The target was a bacterial glutaredoxin, with this sequence: MATVEIYASPYCGYCHRAKRLLQDRNIPFEEIDVVMDPKRRQEMVQRAGGAQTVPQVFINGRHIGGSDQLAELDRAGRLQALLDTPENAAGADPA

The starting binder was a nanobody of 124 residues: EVQLVESGGGVVQPGGSLRLSCAASGFTGGFPEMYWYRQAAGIERELIASISVRGRADYVDSVKGRFTISRDNSENTMYLQMNSLRAEDTGLYYCAAIPVVPGPGGTALVNKYWGQGTLVTVSS

Predicted complex (target, then binder):
């Protein structure tokens, strides 16, 4: 099934917004807390092209971006298509 | 620059009380969610209490009912009232802050800042 990962912090309202969007659509996801785990923060920064802010959303290995980018995909009706697309080997930009 | 300075530590008998303070400065977004940690010798720091911007407090079970966290947003100061102190409460007490600074694309920078610690000794 689709792999959805959110690098996040419980202290960030944008992270809650992104998680709520996925929850409202019954999309399962793994939440990765970056404040308490420096190794996972470094992982996020590398996968997100240097971005140090949260949330950073990945769908099937593709870097989507933050809560605004996720909401834009949803509003454009493109979220399900990304979920249905097999894993990419590279960090291609989301559509 | 963000600075956190703890005070109020000292030596106290079992059953006694202490009030710790954490004076904060340098936050661009106001006085954020604040935390108390403690560190006993040979053990990693552990979270013991937190207080949100709006004043909601949370505690670990070992201090519930004995410790009270509070904040004064006009003074940018957090407090920890410690009552019914026990020998196992001995340790270095740190305040911490986790400011949330808005970033691009509906994201935020979330960092953790620490004070230098204040020593509490409960001698039996």
């Amino acid at each position: 099934m689709a792999t959805v990962e959110i690098y996040a912090s419980p202290y960030c309202g944008y992270c809650h917004r992104a998680k709520r969007l996925l929850q409202d659509r019954n999309i399962p996801f793994e939440e990765i807390d970056v404040v308490m785990d420096p190794k996972r923060r470094q992982e996020m920064v590398q996968r997100a092209g240097g971005a140090q802010t949260v949330p950073q959303v990945f769908i099937n290995g593709r870097h989507i971006g933050g809560s605004d980018q996720l909401a834009e995909l949803d509003r454009a009706g493109r979220l399900q298509a990304l979920l249905d697309t097999p894993e990419n080997a590279a960090g291609a930009d989301p559509a | 620059e963000v600075q956190l300075v703890e005070s109020g530590g000292g030596v106290v008998q079992p059953g006694g009380s202490l009030r710790l303070s954490c004076a904060a400065s340098g936050f661009t977004g106001g006085f954020p969610e604040m935390y108390w940690y403690r560190q006993a010798a040979g053990i990693e720091r552990e979270l013991i209490a937190s207080i949100s911007v709006r004043g909601r407090a949370d505690y670990v079970d070992s201090v519930k009912g004995r410790f009270t966290i509070s904040r004064d947003n006009s003074e940018n100061t957090m407090y920890l009232q410690m009552n019914s102190l026990r020998a196992e409460d001995t340790g270095l007490y740190y305040c911490a802050a986790i400011p949330v600074v808005p970033g691009p694309g509906g994201t935020a920078l979330v960092n953790k800042y620490w004070g230098q610690g204040t020593l509490v000794t409960v001698s039996s």

The site spanned target loops carrying Tyr11, Val35 and the stretch from Gln52 to Pro55, along with helices carrying Tyr14, Arg41, Ser67 and Asp68. The nanobody engaged it mainly through CDR3, where residues 105 to 110 combined backbone hydrogen bonds with side-chain packing. Numbering is sequential along each chain and follows no antibody scheme.

All structures and effects on binding were computed, not measured. Each mutant was built on, and compared with, the best design so far, called the template.

## Mutant 1: A108N

The A108N variant was predicted to bind less strongly. In CDR3, Ala108 lay against target Tyr14 and formed a backbone-to-backbone hydrogen bond with target Val54. Asparagine kept both and reached target Cys12, while binder Leu109 gained contact with target Thr53. Extra contact did not help, perhaps because a polar amide is costly to bury without a hydrogen-bonding partner.

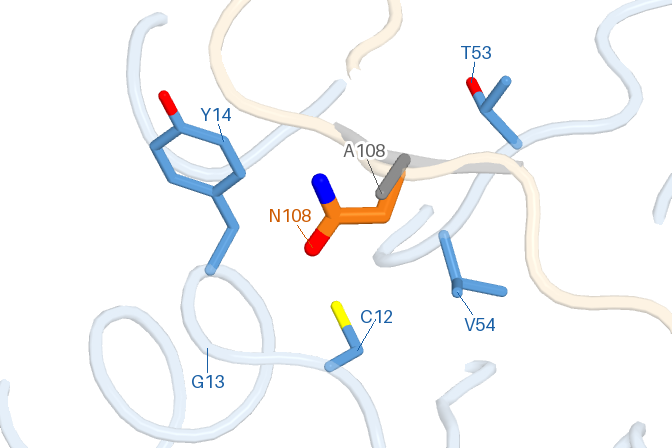
A108N beside target Cys12, Tyr14 and Val54, with the old side chain gray, the new one orange and target residues blue. The close-ups each come from a single predicted structure, whose polar contacts are dashed; the discussion ignores those that don't recur across predictions.

## Mutant 2: G106H

G106H, placed in the template, shifted predicted binding sharply for the worse. The backbone of Gly106 in CDR3 had hydrogen-bonded to target Ser67 and Asp68. With histidine there, the binder could not be placed reliably, suggesting that the loop, as it then stood, did not readily accommodate a ring.

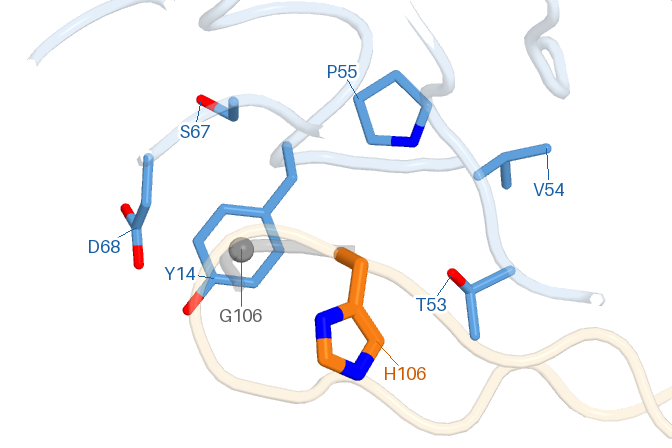
G106H near target Tyr14, Ser67 and Asp68.

## Mutant 3: E33Y/N111D/K112L

Against the template, E33Y/N111D/K112L roughly tied on predicted affinity and was not kept. In CDR1, Glu33 had only grazed target Tyr11, whereas Tyr33 rested on target Val35 and Met36. In CDR3, position 112 moved from target Val35 to Arg41, and position 111 stayed peripheral.

The whole binder shifted. Its Tyr35 hydrogen-bonded to the backbone of target Val35 and met Pro38, and its Pro32 reached target Tyr11. However, binder Tyr35 and Ile98 left Tyr11, and binder Gly105 lost its bond to target Asp68. Gains and losses apparently cancelled.

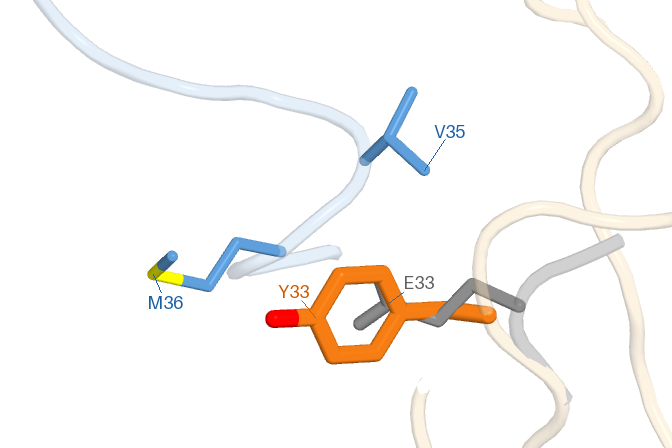
E33Y near target Val35 and Met36, with the old binder overlaid on the new pose.

## Mutant 4: G29F

Once G29F was introduced, the modelled interaction strengthened, and this mutant became the template. Neither glycine nor phenylalanine at this CDR1 position touched the target consistently. Elsewhere, binder Gly105 gained a backbone hydrogen bond with target Ser67, and binder Tyr35 lost its packing against target Tyr11. Direct contacts at position 29 did not explain the gain, though replacing a flexible glycine may have steadied the loops.

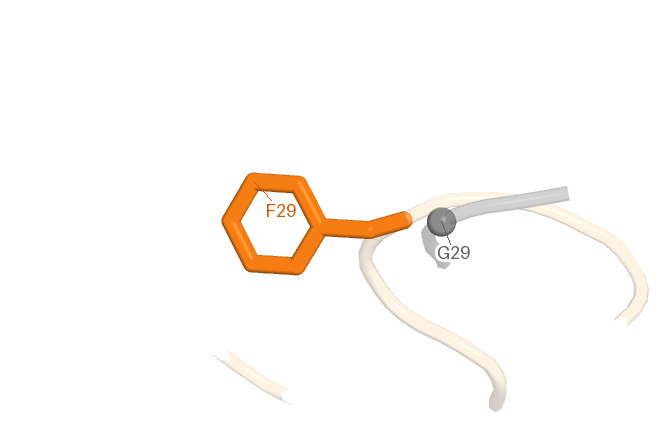
G29F, with no target residue close enough to be drawn.

## Mutant 5: E33Y/G106H/A108N

The E33Y/G106H/A108N variant was expected to bind far less strongly. Binder Glu33 had made no lasting contact, but Gly106 and Ala108 had tied CDR3 to target Ser67, Asp68 and Val54. No dependable binding geometry emerged. Both CDR3 edits had been unfavorable alone in the starting design, although this combination could not apportion the blame.

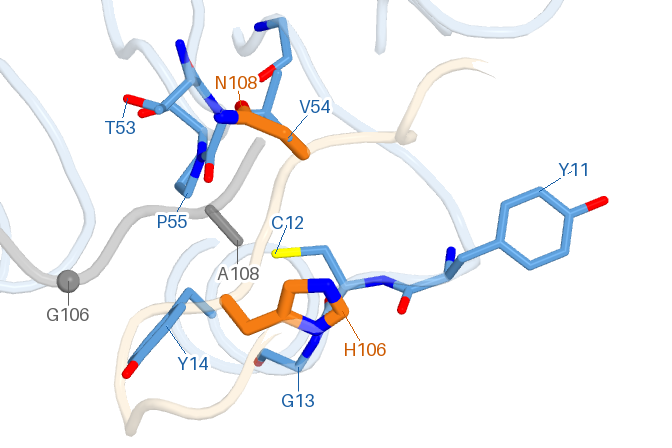
G106H and A108N overlaid on the earlier pose, near target Cys12, Tyr14 and Val54.

## Mutant 6: T107L

Placing T107L in the template caused a large unfavorable shift in computed binding. In CDR3, Thr107 had hydrogen-bonded to target Thr53 and nestled against Thr53, Val54 and Pro55. Leucine lacks the hydroxyl and takes more room, and either difference could explain why the binder found no settled position.

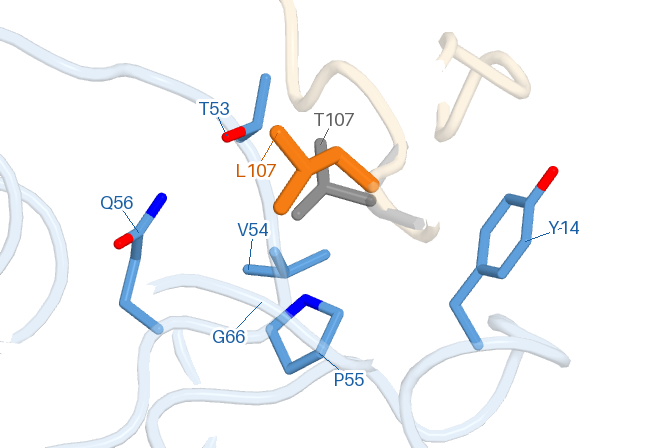
T107L beside target Thr53, Val54 and Pro55.

## Mutant 7: G106H

Against the template, now carrying Phe29, G106H lost heavily on predicted affinity. Glycine's backbone bonds to target Ser67 and Asp68 again gave way to an uncertain placement. Whatever Phe29 contributed from CDR1, it was not enough to make this CDR3 edit tolerable.

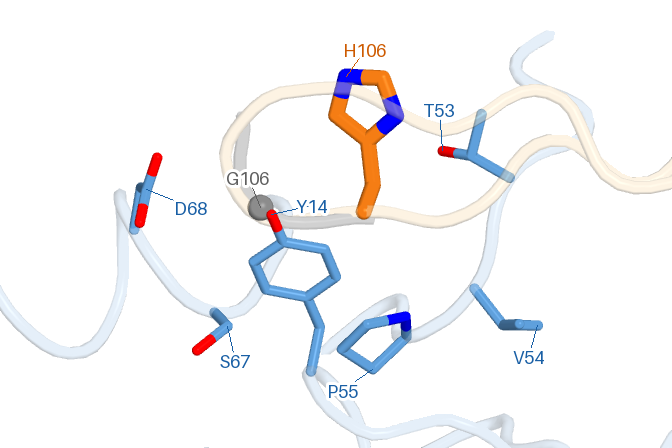
G106H near target Tyr14, Pro55, Ser67 and Asp68.

## Mutant 8: P104R/G105A/V110Y

Once P104R/G105A/V110Y was introduced, the modelled interaction weakened greatly, leaving no trustworthy structure of the complex. Within CDR3, Pro104 had brushed target Thr53, Gly105 had bonded to the backbones of target Ser67 and Asp68, and Val110 had sat among target Ser9, Tyr11, Val35 and Val54. Tyrosine may have overfilled that hollow, but none of these edits was tested alone.

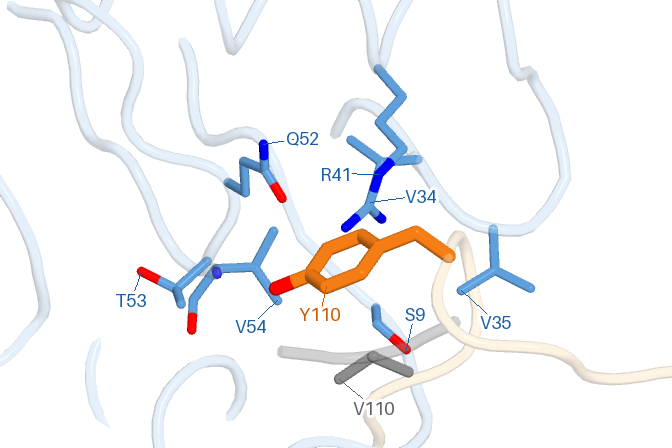
V110Y overlaid on the earlier pose, among target Ser9, Val35, Arg41 and Val54.

## Mutant 9: A108N

The A108N variant of the Phe29 template was predicted to bind much less strongly. Binder Ala108 had still leaned on target Tyr14 and paired with the backbone of Val54. This time asparagine yielded no reliable arrangement, consistent with a close backbone pairing that left little space for a larger, polar group.

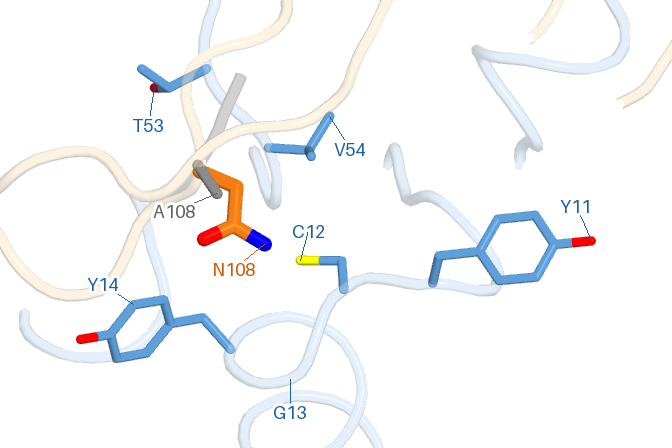
A108N near target Tyr11, Cys12, Tyr14 and Val54.

## Mutant 10: I98L

I98L, placed in the template, moved predicted binding steeply downward. Ile98, at the start of CDR3, had pressed against target Tyr11, and with leucine the binder's position became uncertain. The two side chains differ only in branching, so shape, or its effect on the loop backbone, probably mattered more than hydrophobicity.

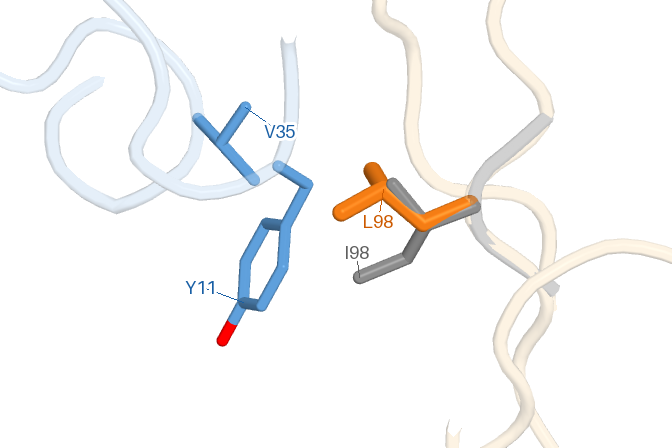
I98L near target Tyr11 and Val35.

## Mutant 11: L109N

Against the template, L109N lost by a wide margin on computed affinity. Leu109 in CDR3 had lain along target Gln52, whereas asparagine only skimmed target Thr53. In this setting, the polar side chain seemed to give up useful packing without supplying a hydrogen bond in return.

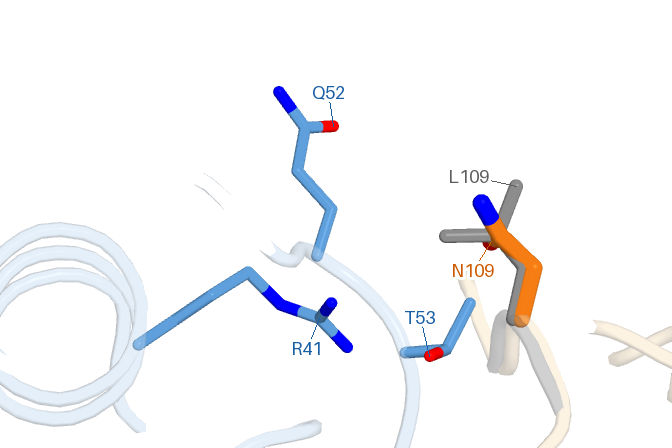
L109N near target Arg41, Gln52 and Thr53.

## Mutant 12: T107W

With T107W introduced, the predicted interaction weakened severely, and no convincing bound position remained. Tryptophan is far bulkier than the threonine that had fitted against target Thr53, Val54 and Pro55. Together with T107L, this suggested a need at binder position 107 for compactness, a hydroxyl, or both.

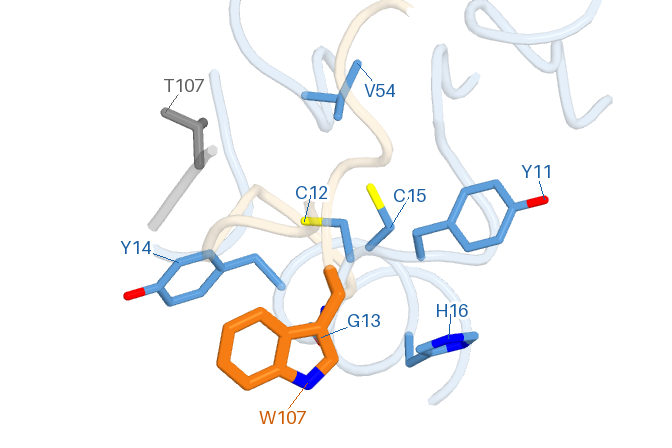
T107W overlaid on the earlier pose, near target Tyr11, Cys12, Tyr14 and Cys15.

## Mutant 13: P104L

The P104L variant was expected to bind far less strongly. Pro104 in CDR3 had made only glancing contact with target Thr53, so lost packing hardly explained why the mutant could not be positioned with confidence. Proline restricts the backbone, and it may have shaped the turn that presented the next residues to the target.

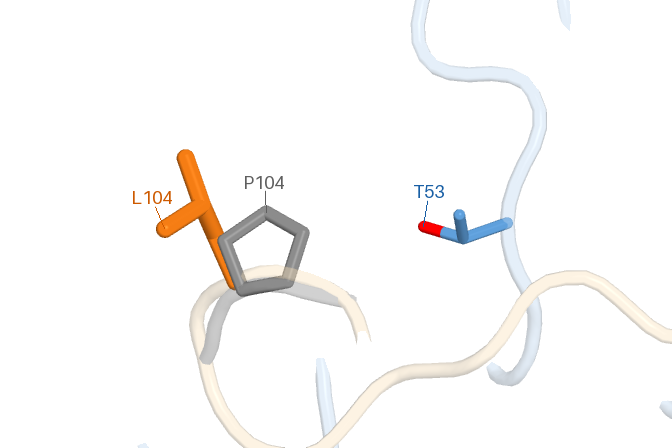
P104L beside target Thr53.

## Mutant 14: Y35D/G103L/K112R

Y35D/G103L/K112R, placed in the template, shifted modelled binding unfavorably. Binder position 35 lost its faint contact with target Tyr11, Leu103 merely grazed target Tyr14 and Thr53, and position 112 exchanged a light touch on target Val35 for one on Met36.

Although binder Pro102 gained packing against target Tyr14, binder Ala108 lost it, and Gly105 lost its backbone bonds to target Ser67 and Asp68. Edits at the rim thus appeared to disturb the centre of the interface.

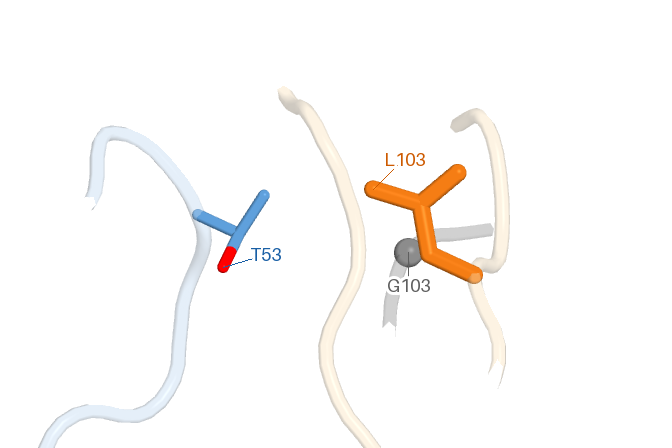
G103L beside target Thr53.

## Mutant 15: E33Y/G106H/L109N

Against the template, E33Y/G106H/L109N won on predicted affinity, and all three edits were carried forward alongside G29F. Where Gly106 had offered only backbone, His106 packed against target Tyr14 and Asp68 and hydrogen-bonded to Arg17 and Asp68. Its ring can both donate and accept hydrogen bonds, which suits such a mixed pair. Binder Tyr33 reached target Val35, where glutamate had made no lasting contact, while Asn109 only brushed target Gln52 and Thr53.

The binder also shifted. Its Tyr35 bonded to the backbone of target Val35 and met Pro38, and its Ala108 settled against target Cys12. Binder Ile98 left target Tyr11, and Gly105 released target Ser67 and Asp68.

G106H and L109N had each been very unfavorable alone, so the edits depended on their context. Tyr33 may have encouraged the shift, as a similar one appeared in mutant 3, while losing Leu109 may have freed CDR3 to seat the histidine. No single edit could take the credit.

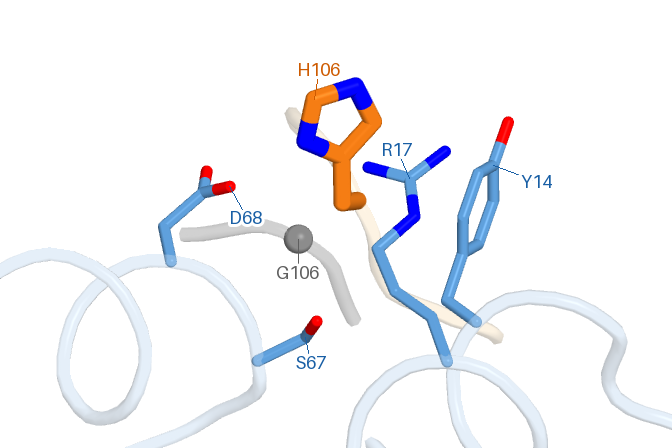
G106H among target Tyr14, Arg17, Ser67 and Asp68.

## Mutant 16: A108N

Once A108N entered the new template, the computed interaction weakened greatly. Binder Ala108 had been tucked against target Cys12, still paired with the Val54 backbone, and asparagine left the complex poorly defined. The shifted arrangement seemed no more accepting of an amide here than the earlier ones.

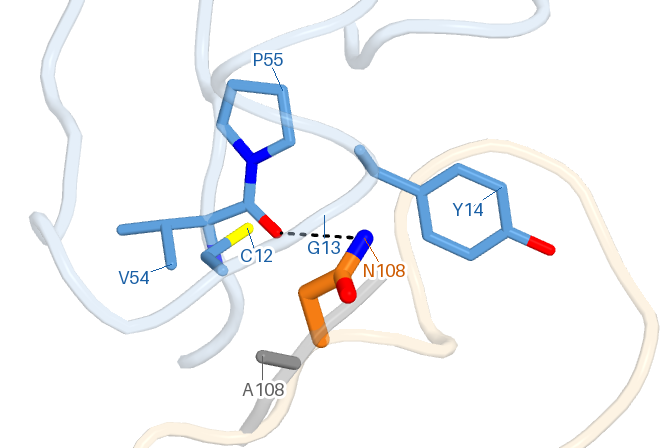
A108N near target Cys12, Gly13, Tyr14 and Val54.

## Mutant 17: Y35H

The Y35H variant was predicted to bind less strongly. Histidine at this CDR1 position kept both the hydrogen bond to the backbone of target Val35 and the packing against Pro38, so the contacts did not explain the loss. The smaller, more polar ring may simply have made them less well.

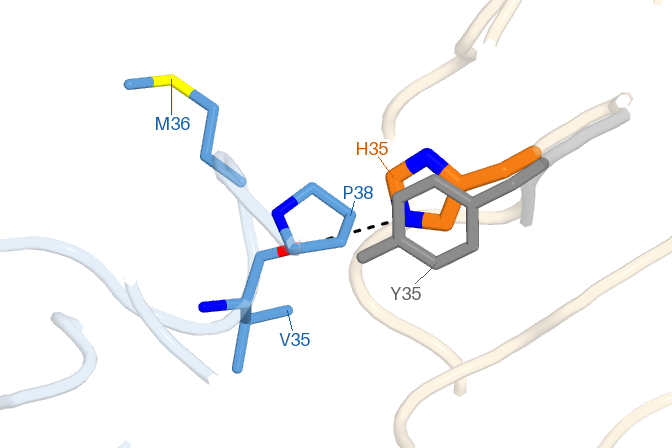
Y35H beside target Val35, Met36 and Pro38.

## Mutant 18: Y33R/A108S/N111F

Placing Y33R/A108S/N111F in the template shifted expected binding strongly for the worse. Binder position 33 traded packing against target Val35 for a hydrogen bond to Tyr11. Ser108 kept the backbone bond with target Val54 but lost contact with Cys12, and Phe111 lay against target Gln52 as asparagine had. Lost nonpolar packing at binder positions 33 and 108 was a plausible cause, though their effects were not separated.

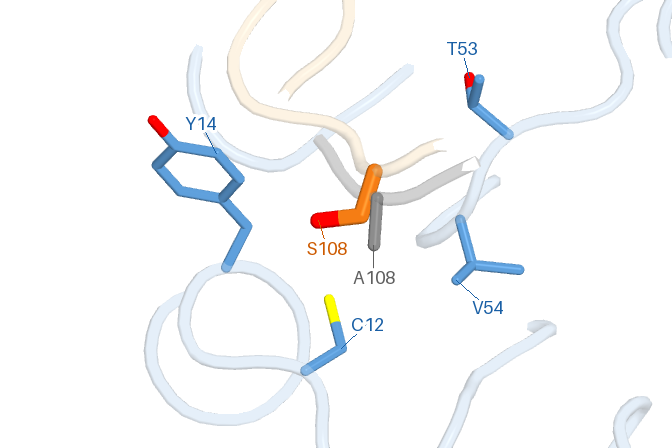
A108S near target Cys12, Tyr14, Thr53 and Val54.

## Mutant 19: H106G/N109L/N111D

Against the template, H106G/N109L/N111D lost heavily on predicted affinity, with no reliable placement of the binder. It restored the original residues at 106 and 109, removing the histidine that had bonded to target Arg17 and Asp68, and put a charge where Asn111 had met target Gln52. Binder Tyr33 did not sustain the interface in this setting, although N111D prevented a clean test of the two reversions.

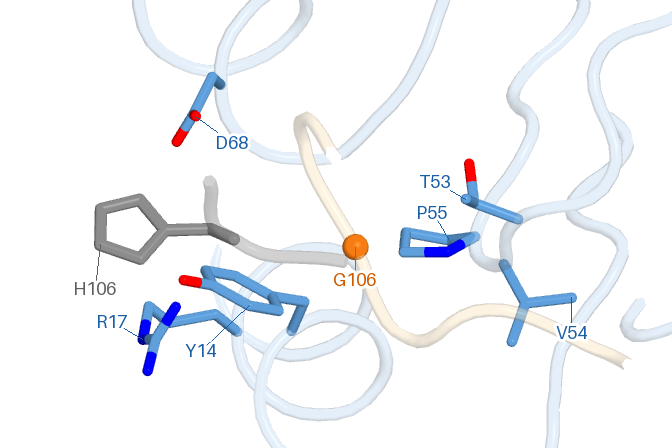
H106G near target Tyr14, Arg17 and Asp68.

## The final design and what the predictions favor

The best design was mutant 15, carrying G29F/E33Y/G106H/L109N: EVQLVESGGGVVQPGGSLRLSCAASGFTFGFPYMYWYRQAAGIERELIASISVRGRADYVDSVKGRFTISRDNSENTMYLQMNSLRAEDTGLYYCAAIPVVPGPGHTANVNKYWGQGTLVTVSS

It was predicted to bind far better than the starting nanobody, with moderate confidence in the modelled interface.

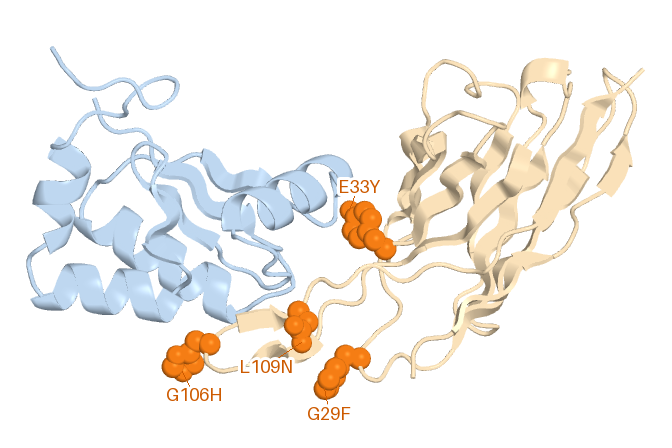
The final complex, with the target pale blue, the binder pale orange and side chains that differ from the start as orange spheres.

Against this target, the predictions favor a CDR3 whose backbone pairs with the target's, Ala108 with target Val54 and Val110 with target Gln52. They favor compact side chains along that stretch: threonine at 107 against target Thr53, alanine at 108 against target Cys12, and valine at 110 among target Val34, Thr53 and Val54. Histidine at 106 can bridge target Arg17 and Asp68, but it was favored only together with Tyr33 and Asn109.

Around this core, they favor tyrosines at binder positions 33 and 35, facing target Val35 and Pro38, and isoleucine at 98, which ended against target Val35 and Arg41. Binder Phe29 and Pro104 appear to help indirectly. Binder Leu47, Val100, Asn111 and Lys112 completed the modelled interface, meeting target Pro38, Tyr11, Gln52 and Arg41, respectively.

The predictions argue against bulky residues at binder position 107, asparagine at 108, leucine at 98 or 104, histidine at 35, and introducing G106H or L109N alone.